Antibody Fv variants against a DUF2218 domain-containing protein

The target was a DUF2218 domain-containing protein from Alphaproteobacteria.

Target sequence: MAKTIAVVPTESGWKYVQQLCKHWAHKLEVDLGDQKGVVKFAEATAVMTSDAKALTVEIEASSADVLERMKAVVSSHLDRFAFREAPLPFEWKAA

Starting Fv: VH: QITLKESGPTLVKPTQTLTLTCTFSGFSSSTGYYIDSWIRQPPGKALEWLASIFQNGYKEYNPSLKSRLTVTKDTSKNQVVLTMTNMDPVDTATYYCARVVGHKFAYWGQGTLVTVSS VL: DIQMTQSPSSLSTSVGDRVTITCRASQDINNYLAWYQQKPGKAPKLLIYDATTLQSGVASRFSGSGSGTDFTFTISSLQPEDVATYFCQQSDDDEFTFGQGTKLEIK

The two are predicted to dock like this:
């Protein structure tokens, strides 16, 4: 198992979490809670949480190779919704 | 001035592989987030999305055509390339490249008609 | 995949008339719907995105409404230069799909 985290400064994190979770809800298992979204992929899970100042993204994947692909998948989709302020500063760190 | 231009063959025989290149000019490399896509339109018919390549290199394909499609990007040349294998007369269409900004196809090339005929 | 169904397939009306075109999605796409104009031999031109937002530089006679599965495109007063094919496109997922188009003519 490989795991990473990014803390993205944004005041719109909750908006992006909702948009992304709704986008994937008919394709993937999605759990949308208060200020939090969980998206389950075949070999990875993304957990997104937000507050007034930041969007936190955690990804846990079955291998390091899967983790690298999933960073790209999650960040590119969040950037699509955040097009007015993209690219979002994803500073990925080991978790 | 922002332009997208499709280039490649206009006549292809059945079973051959089509390769199309989209060249982008006038875009600032520091502005916004974008997705580059290929769309086709058979004569008199609806547009059909084929493939996209995201700014970060992630790719998506139309599921019904995925086994025949490859999209790649060469950022040093400002180009996106579509390869489509095993062409058939039903694939005769105008092929467009386009750039998605947010949730919309904001910029389109002029299109190139590709005829598939023996 | 999300199917987009437009109605009507063609429409013939007079200059100055109000034109209404509808688009129905096979599933809820929130407001992620765009409307395009396409003239013969030309690439599509974006008119409206996010269901209701007019693209910069587009005439105010064009408008859009709806959310979820049912969307409407309106030209408030048809002009001669509006003769074209109009179509919708969903962007709720990454597998973009388009309506089949509505051919608009002046009688």
């Amino acid at each position: 198992m490989a795991k990473t985290i990014a803390v993205v400064p944004t005041e719109s994190g909750w908006k992006y979490v909702q948009q992304l979770c709704k986008h994937w809800a008919h394709k993937l298992e999605v759990d949308l809670g208060d200020q939090k979204g969980v998206v389950k992929f075949a070999e990875a899970t993304a957990v997104m949480t937000s507050d007034a100042k930041a969007l936190t993204v955690e990804i846990e994947a079955s291998s390091a190779d899967v983790l690298e692909r999933m960073k790209a998948v999650v960040s590119s989709h969040l950037d699509r919704f955040a097009f007015r302020e993209a690219p979002l500063p994803f500073e990925w760190k080991a978790a | 001035q922002i332009t997208l231009k499709e280039s490649g063959p206009t006549l292809v025989k059945p079973t051959q592989t089509l390769t199309l290149t989209c060249t982008f000019s006038g875009f600032s490399s520091s502005t916004g987030y974008y997705i580059d896509s290929w769309i086709r339109q058979p004569p008199g018919k609806a547009l059909e999305w084929l493939a996209s390549i995201f700014q970060n290199g992630y790719k998506e394909y139309n599921p019904s055509l995925k086994s025949r499609l490859t999209v790649t990007k060469d950022t040093s040349k400002n180009q996106v390339v579509l390869t489509m294998t095993n062409m058939d007369p039903v694939d005769t269409a105008t092929y467009y490249c386009a750039r998605v900004v947010g949730h919309k196809f904001a910029y389109w090339g002029q299109g190139t008609l590709v005829t598939v005929s023996s | 995949d999300i199917q987009m169904t437009q109605s009507p397939s063609s429409l013939s009306t007079s200059v100055g008339d109000r034109v209404t075109i509808t688009c129905r999605a096979s599933q809820d796409i929130n407001n992620y719907l765009a409307w395009y104009q396409q003239k013969p031999g030309k690439a599509p031109k974006l008119l409206i995105y996010d269901a209701t937002t007019l693209q910069s530089g587009v005439a105010s006679r064009f408008s859009g409404s709806g959310s979820g599965t049912d969307f409407t495109f309106t030209i408030s007063s048809l002009q001669p230069e509006d003769v074209a094919t109009y179509f919708c496109q969903q962007s709720d997922d990454d597998e973009f799909t388009f309506g089949q188009g509505t051919k608009l003519e002046i009688k």

All structures described here were computed rather than measured, so every effect on binding is a prediction.

The first mutant carried L:Y32T in CDR-L1 (H: and L: mark the binder's heavy and light chains, each numbered sequentially; target residues have no prefix). The starting design could not be placed reliably on the target, so the tyrosine's contacts were unknown. The mutant ranked better and became the best design so far. The threonine made no lasting contact with the target, leaving the gain unexplained.

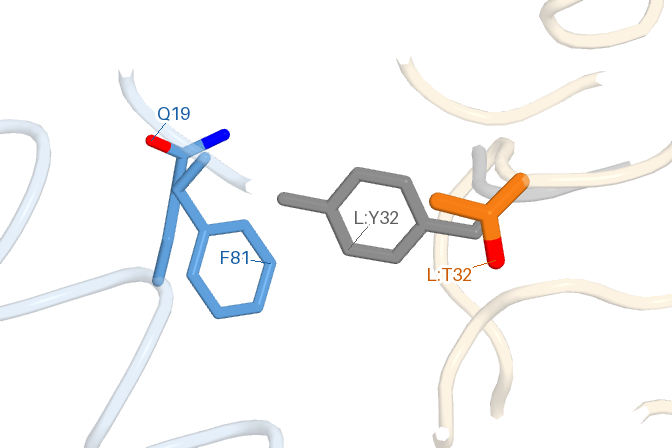
L:Y32T near target Q19 and F81, with the old side chain in gray, the new one in orange and target residues in blue. These views use one predicted model apiece and draw its polar contacts as dashes; only those that persist from model to model count as bonds in the text.

Next came H:Y58H + L:T32Y + L:D92L. In CDR-H2, H:Y58 had rested against V73, S76 and H77; L:T32 had no stable partner, and the backbone of L:D92 in CDR-L3 had hydrogen-bonded to H23. Predicted binding was greatly improved, and all three edits were carried forward. H:H58 stayed against V73 and H77, the restored L:Y32 bonded to Q19 and lay against F81, and L:L92 kept the backbone bond while adding packing with K22. Elsewhere, H:F54 reached H77, L:D28 formed a salt bridge with K22, and L:D93 bonded to H26. Leucine plausibly suited the aliphatic stem of the lysine, although no edit could be credited alone.

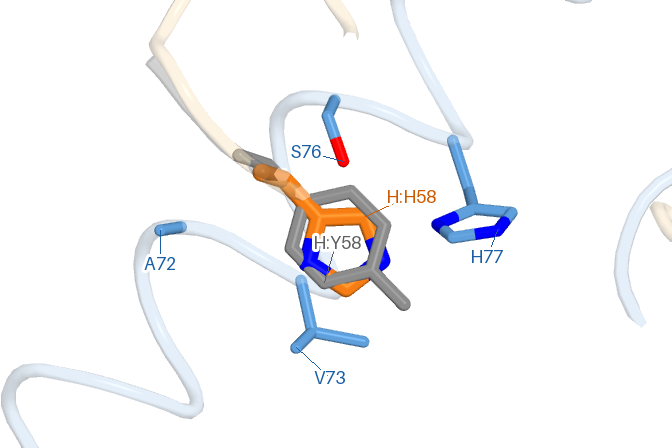
H:Y58H with target A72, V73, S76 and H77.

H:I35Y + L:S91K altered two partners of target R80: H:I35 in CDR-H1 had packed against it, and L:S91 in CDR-L3 had bonded to it through the backbone. This mutant ranked far lower and was dropped. Neither new residue held a target contact, and the binder shifted, separating H:F54 from H77, H:N56 from S76 and H:H103 from F81. Added bulk, or a positive charge near the arginine, may have disturbed the fit.

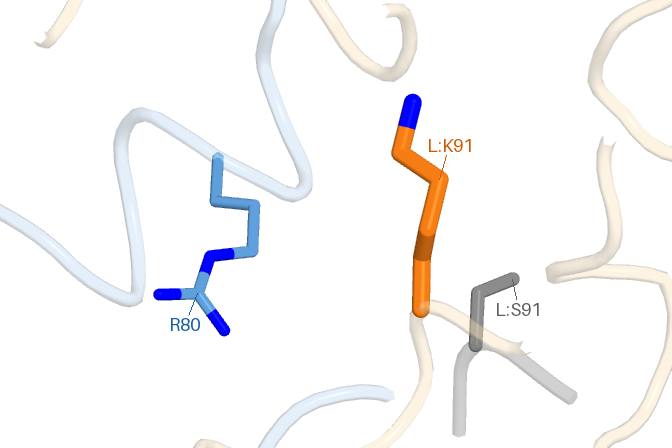
L:S91K with target R80.

In H:N56L + L:Y32D + L:F96L, the CDR-H2 asparagine had bonded to S75 and the A72 backbone while touching S76. L:Y32 had engaged Q19 and F81, and L:F96 in CDR-L3 had lain against R80. Predicted binding was essentially unchanged, and the edits were not kept. H:L56 only grazed D79 and P87, the other new residues had no steady partners, and contacts elsewhere with H77, R80 and F81 lapsed. New packing of H:F54 with R80 and H:H58 with S76, plus a salt bridge from L:D93 to K27, may have offset the losses.

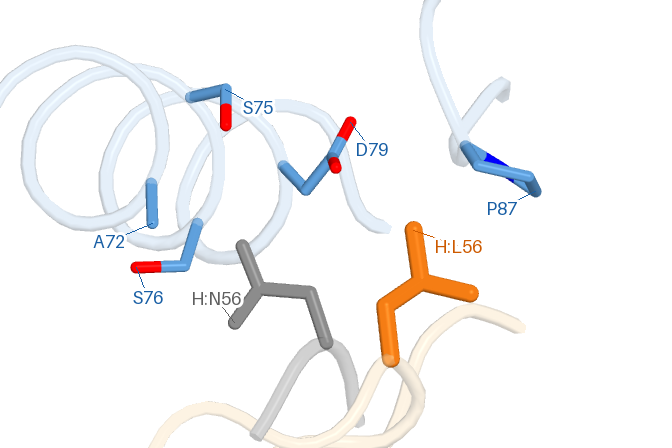
H:N56L with target A72, S75, S76, D79 and P87.

The single edit L:Y32P removed the tyrosine that bonded to Q19 and packed against F81. It was expected to hurt binding and was set aside. Proline engaged neither residue, and the backbone bond from L:D93 to R80 disappeared. Since threonine and aspartate had been tolerated here in other backgrounds, proline's constraint on the loop may have mattered in addition to the missing ring.

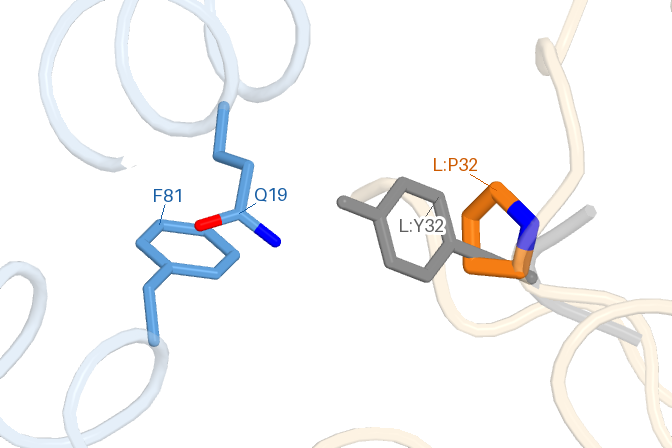
L:Y32P with target Q19 and F81.

L:L92S replaced the leucine that leaned on K22 and made a backbone bond to H23. The mutant ranked worse. Serine preserved the backbone bond but not the packing, and neighboring L:D93 lost its hold on H26. A small polar side chain probably could not cover the lysine's hydrocarbon stem, and leucine was retained.

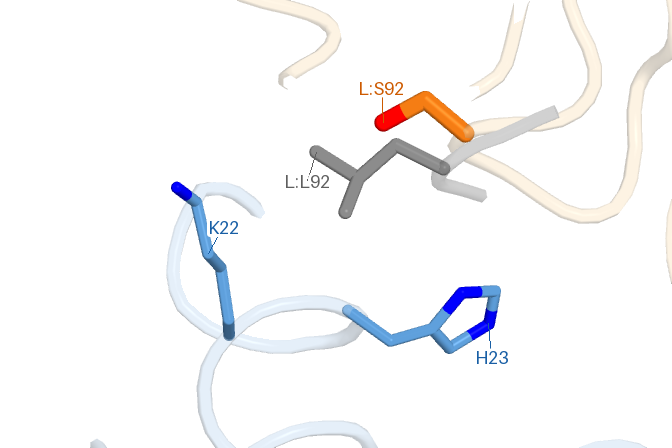
L:L92S with target K22 and H23.

In CDR-H3, H:G102F changed a glycine that had only brushed F83. The edit was predicted to diminish binding sharply and was rejected. The new ring nevertheless packed against F83, while H:H103 gained contact with R80 and L:E95 with K27. These contacts did not account for the result; the loop may have needed glycine's small size or backbone freedom.

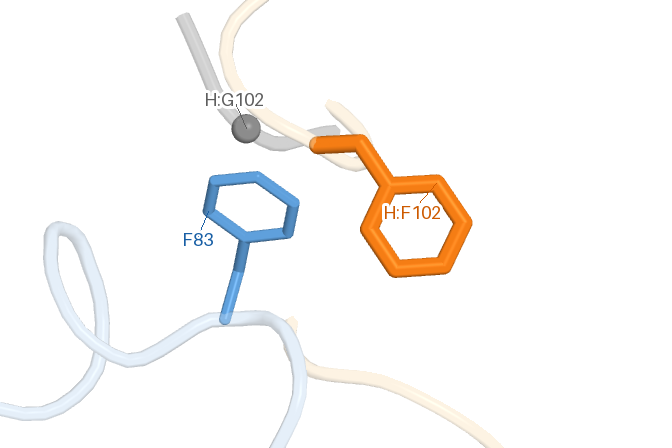
H:G102F with target F83.

At the adjacent position, H:H103F exchanged a histidine that had rested on F81. Predicted binding was reduced, so histidine stayed. Phenylalanine touched both R80 and F81, but CDR-L3 lost the packing of L:L92 with K22, the backbone bond from L:D93 to R80 and the packing of L:D94 with H23. The larger, nonpolar ring appeared to gain local contact at the light chain's expense.

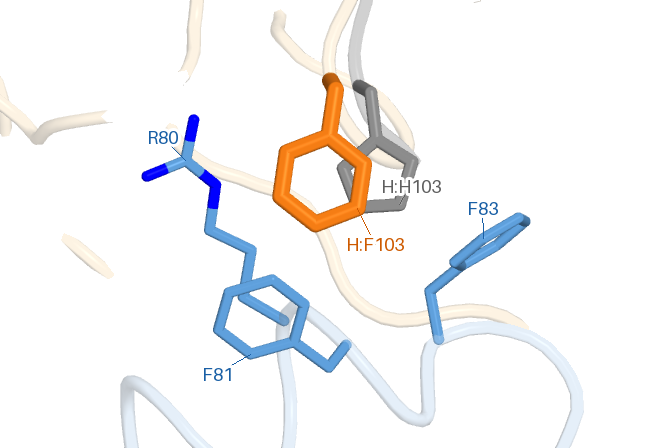
H:H103F with target R80, F81 and F83.

H:G102L placed an aliphatic side chain on the glycine at the edge of F83. This mutant ranked far worse and was discarded. It had no reliable placement on the target, so its contacts could not be read. Together with the phenylalanine result, it suggested that position H:102 tolerated bulk poorly, whether aromatic or not.

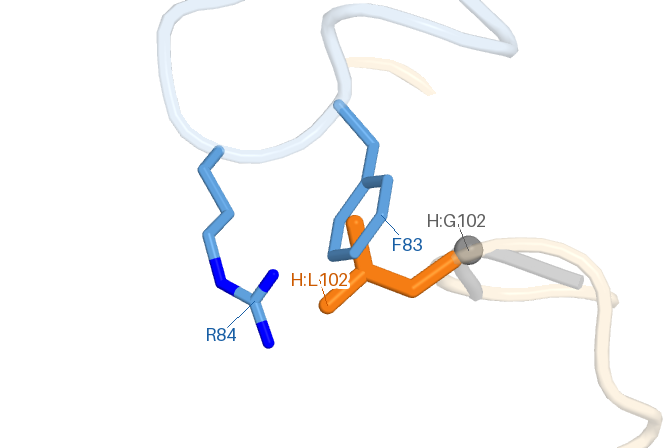
H:G102L laid onto the earlier design's pose, with target F83 and R84.

H:F54S + L:D93L paired edits in CDR-H2 and CDR-L3. H:F54 had packed against S76 and H77, while L:D93 had touched and bonded to H26 and made a backbone bond to R80. The pair ranked lower and was not adopted. Serine scarcely reached S76; leucine kept the backbone bond but left H26 for H23, H77, R80 and F81. Although H:H58 gained S76, L:L92 lost K22 and H23, and H:H103 lost F81. Either the missing ring or the rearranged CDR-L3 contacts could have been responsible.

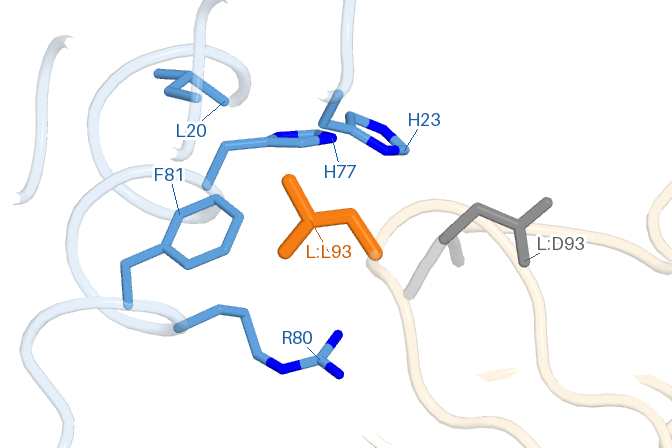
L:D93L with target L20, H23, H77, R80 and F81, the old binder laid onto the new pose.

H:F54Y + L:E95A changed the same phenylalanine beside S76 and H77, along with a CDR-L3 glutamate that had formed a salt bridge with K27. The combination was predicted to boost binding greatly and became the best design so far. H:Y54 packed against S76 and R80 and hydrogen-bonded to R80. Alanine made no steady contact, but L:D93 and L:D94 both took up salt bridges with K27, and H:H58 reached S76. The added hydroxyl and the reorganized charge pairing were both plausible contributors, and neither was tested separately.

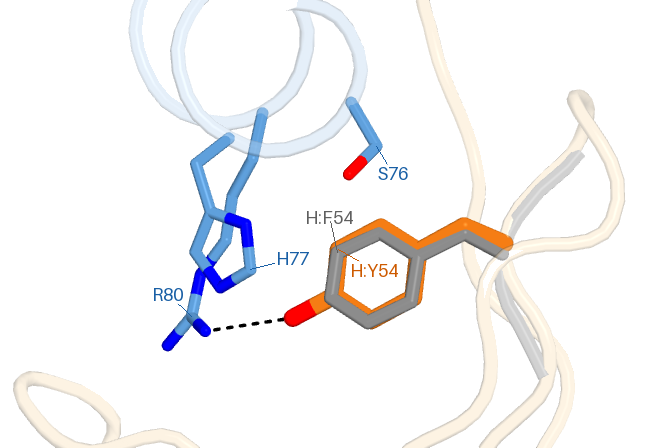
H:F54Y with target S76, H77 and R80.

On that background came H:Y33R + L:D28W + L:N30D. H:Y33 in CDR-H1 had lain against D79, R80, F83 and A86, with a backbone-to-backbone bond to F83. In CDR-L1, L:D28 had paired with the charge of K22, which L:N30 only skimmed. Predicted binding was severely reduced, and none of the edits was kept. No dependable pose emerged. Removal of a broadly packed ring and a salt bridge together was a likely cause.

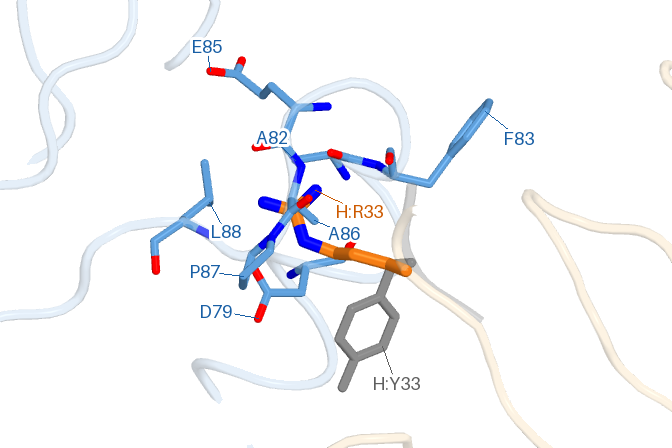
H:Y33R laid onto the earlier design's pose, with target D79, A82, F83, E85, A86, P87 and L88.

L:L92Y replaced a leucine that now packed against both K22 and H23 and still made its backbone bond to H23. The mutant ranked much lower, and leucine remained. Tyrosine bonded to the backbones of K22 and H23 and, through its own backbone, to H23 and R80. However, it no longer packed against K22, L:D93 lost H26, and H:Y33 lost its packing with F83. As with serine, polar bonds apparently could not substitute for leucine's fit against K22.

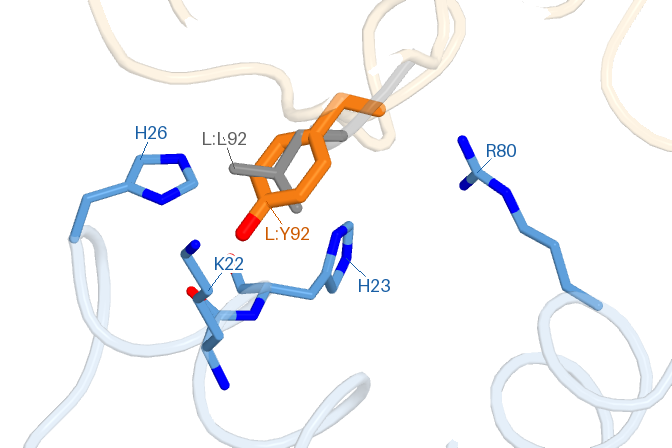
L:L92Y with target K22, H23, H26 and R80.

H:Y33S + H:H58R altered the tyrosine spanning D79, R80, F83 and A86 and the histidine lying on V73, S76 and H77. These edits were expected to hurt binding badly and were left behind. Serine made only glancing contact with D79, A86 and P87, whereas arginine kept V73 and bonded to S76 and H77. H:H103 gained a bond to the R80 backbone, but H:Y54 lost R80 and H:N56 lost S76. The result again suggested a need for the ring at H:33, though the arginine could also have contributed.

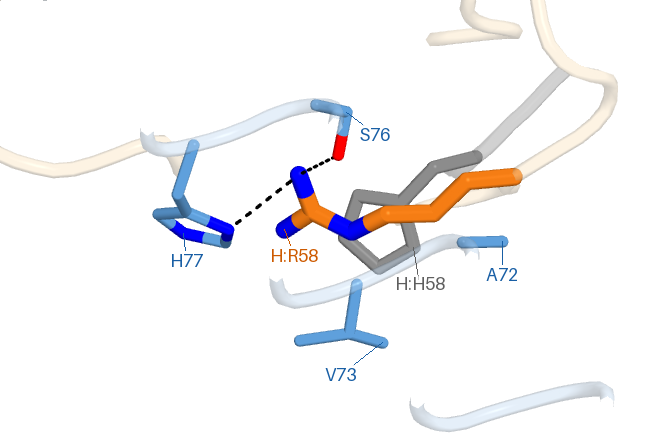
H:H58R with target A72, V73, S76 and H77.

In H:Q55S + H:H103F + L:N30Q, the histidine had packed against R80, F81 and F83; H:Q55 in CDR-H2 had no stable partner, and L:N30 had merely brushed K22. The mutant ranked far worse and was not pursued. The serine and glutamine were as uninvolved as their predecessors, and phenylalanine kept R80 and F81 but not F83. H:H58 gained A72, while H:I35 and H:Y54 both lost R80. H:H103F was a likely contributor, having also lowered the ranking on its own.

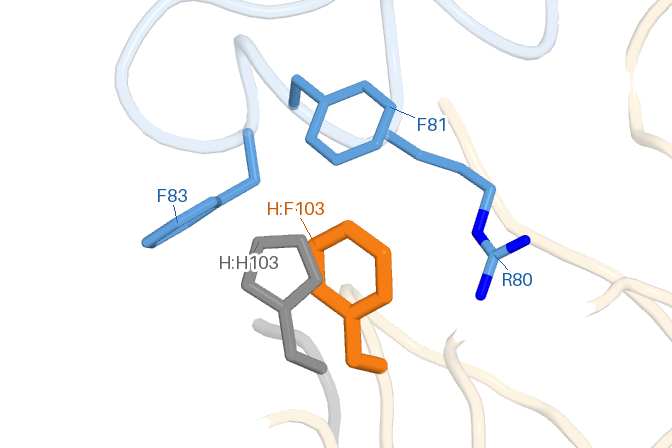
H:H103F with target R80, F81 and F83.

H:N56S shortened the asparagine that had bonded to S75 and the A72 backbone and packed against S76. The edit was expected to help binding and was kept. Serine traded those contacts for a hydrogen bond to S76, while L:Q27 gained a bond to H26 and the L:L92 backbone one to R80. A smaller polar residue may have let the binder settle more favorably against the target helix.

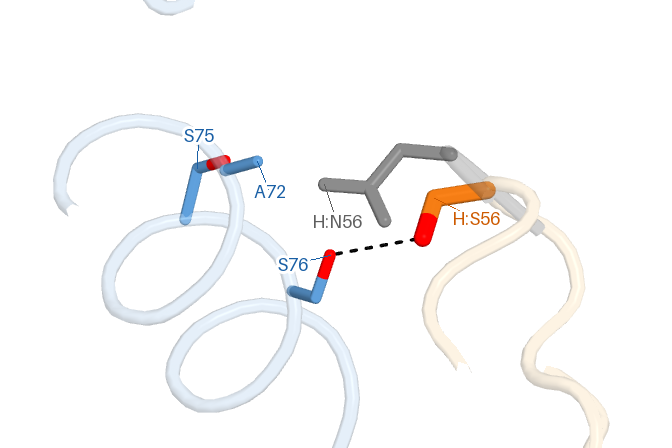
H:N56S with target A72, S75 and S76.

This mutant was the best design overall, ranking far higher than the start and having a confidently modeled interface. It differed from the start by H:F54Y + H:N56S + H:Y58H + L:D92L + L:E95A.

Final Fv: VH: QITLKESGPTLVKPTQTLTLTCTFSGFSSSTGYYIDSWIRQPPGKALEWLASIYQSGHKEYNPSLKSRLTVTKDTSKNQVVLTMTNMDPVDTATYYCARVVGHKFAYWGQGTLVTVSS VL: DIQMTQSPSSLSTSVGDRVTITCRASQDINNYLAWYQQKPGKAPKLLIYDATTLQSGVASRFSGSGSGTDFTFTISSLQPEDVATYFCQQSLDDAFTFGQGTKLEIK

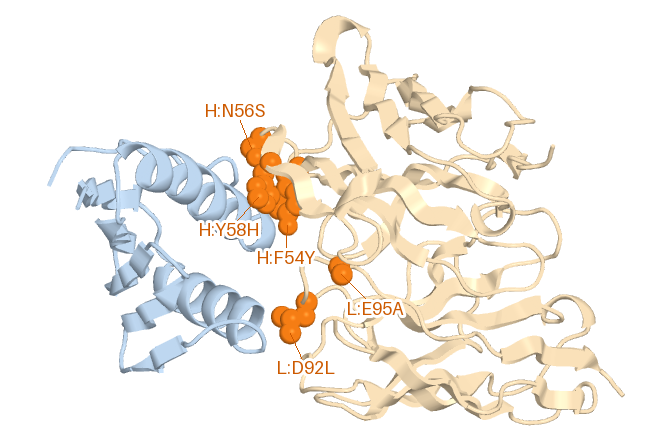
The final complex, with the target in pale blue, the binder in pale orange and side chains that differ from the start as orange spheres.

The predictions favored a binder that surrounded target R80 with aromatic and aliphatic side chains (H:Y33, H:I35, H:Y54 and L:F96), a salt bridge from L:D94, and hydrogen bonds from H:Y54 and the backbone of L:S91 through L:D93. Rings also covered the nearby phenylalanines, with H:Y33 on F83, L:Y32 on F81 and H:H103 on both. Along S76 and H77, the preferred design carried a small polar residue at H:56 and histidine at H:58. The stretch from K22 to K27 was best matched by leucine at L:92 against K22 and H23, acidic residues at L:28, L:93 and L:94 for the lysines, and L:I2, L:Q27 and L:D93 around H26.

Single edits argued against bulk at H:102, phenylalanine at H:103, proline at L:32, and serine or tyrosine at L:92. Combined edits cautioned, less specifically, against removing the rings at H:33 and H:54 or the acids at L:28 and L:93, and against enlarging H:35 and L:91 beside R80. Extra contacts at an edited position often came with a lower ranking, so the predictions favored edits that also preserved the surrounding network.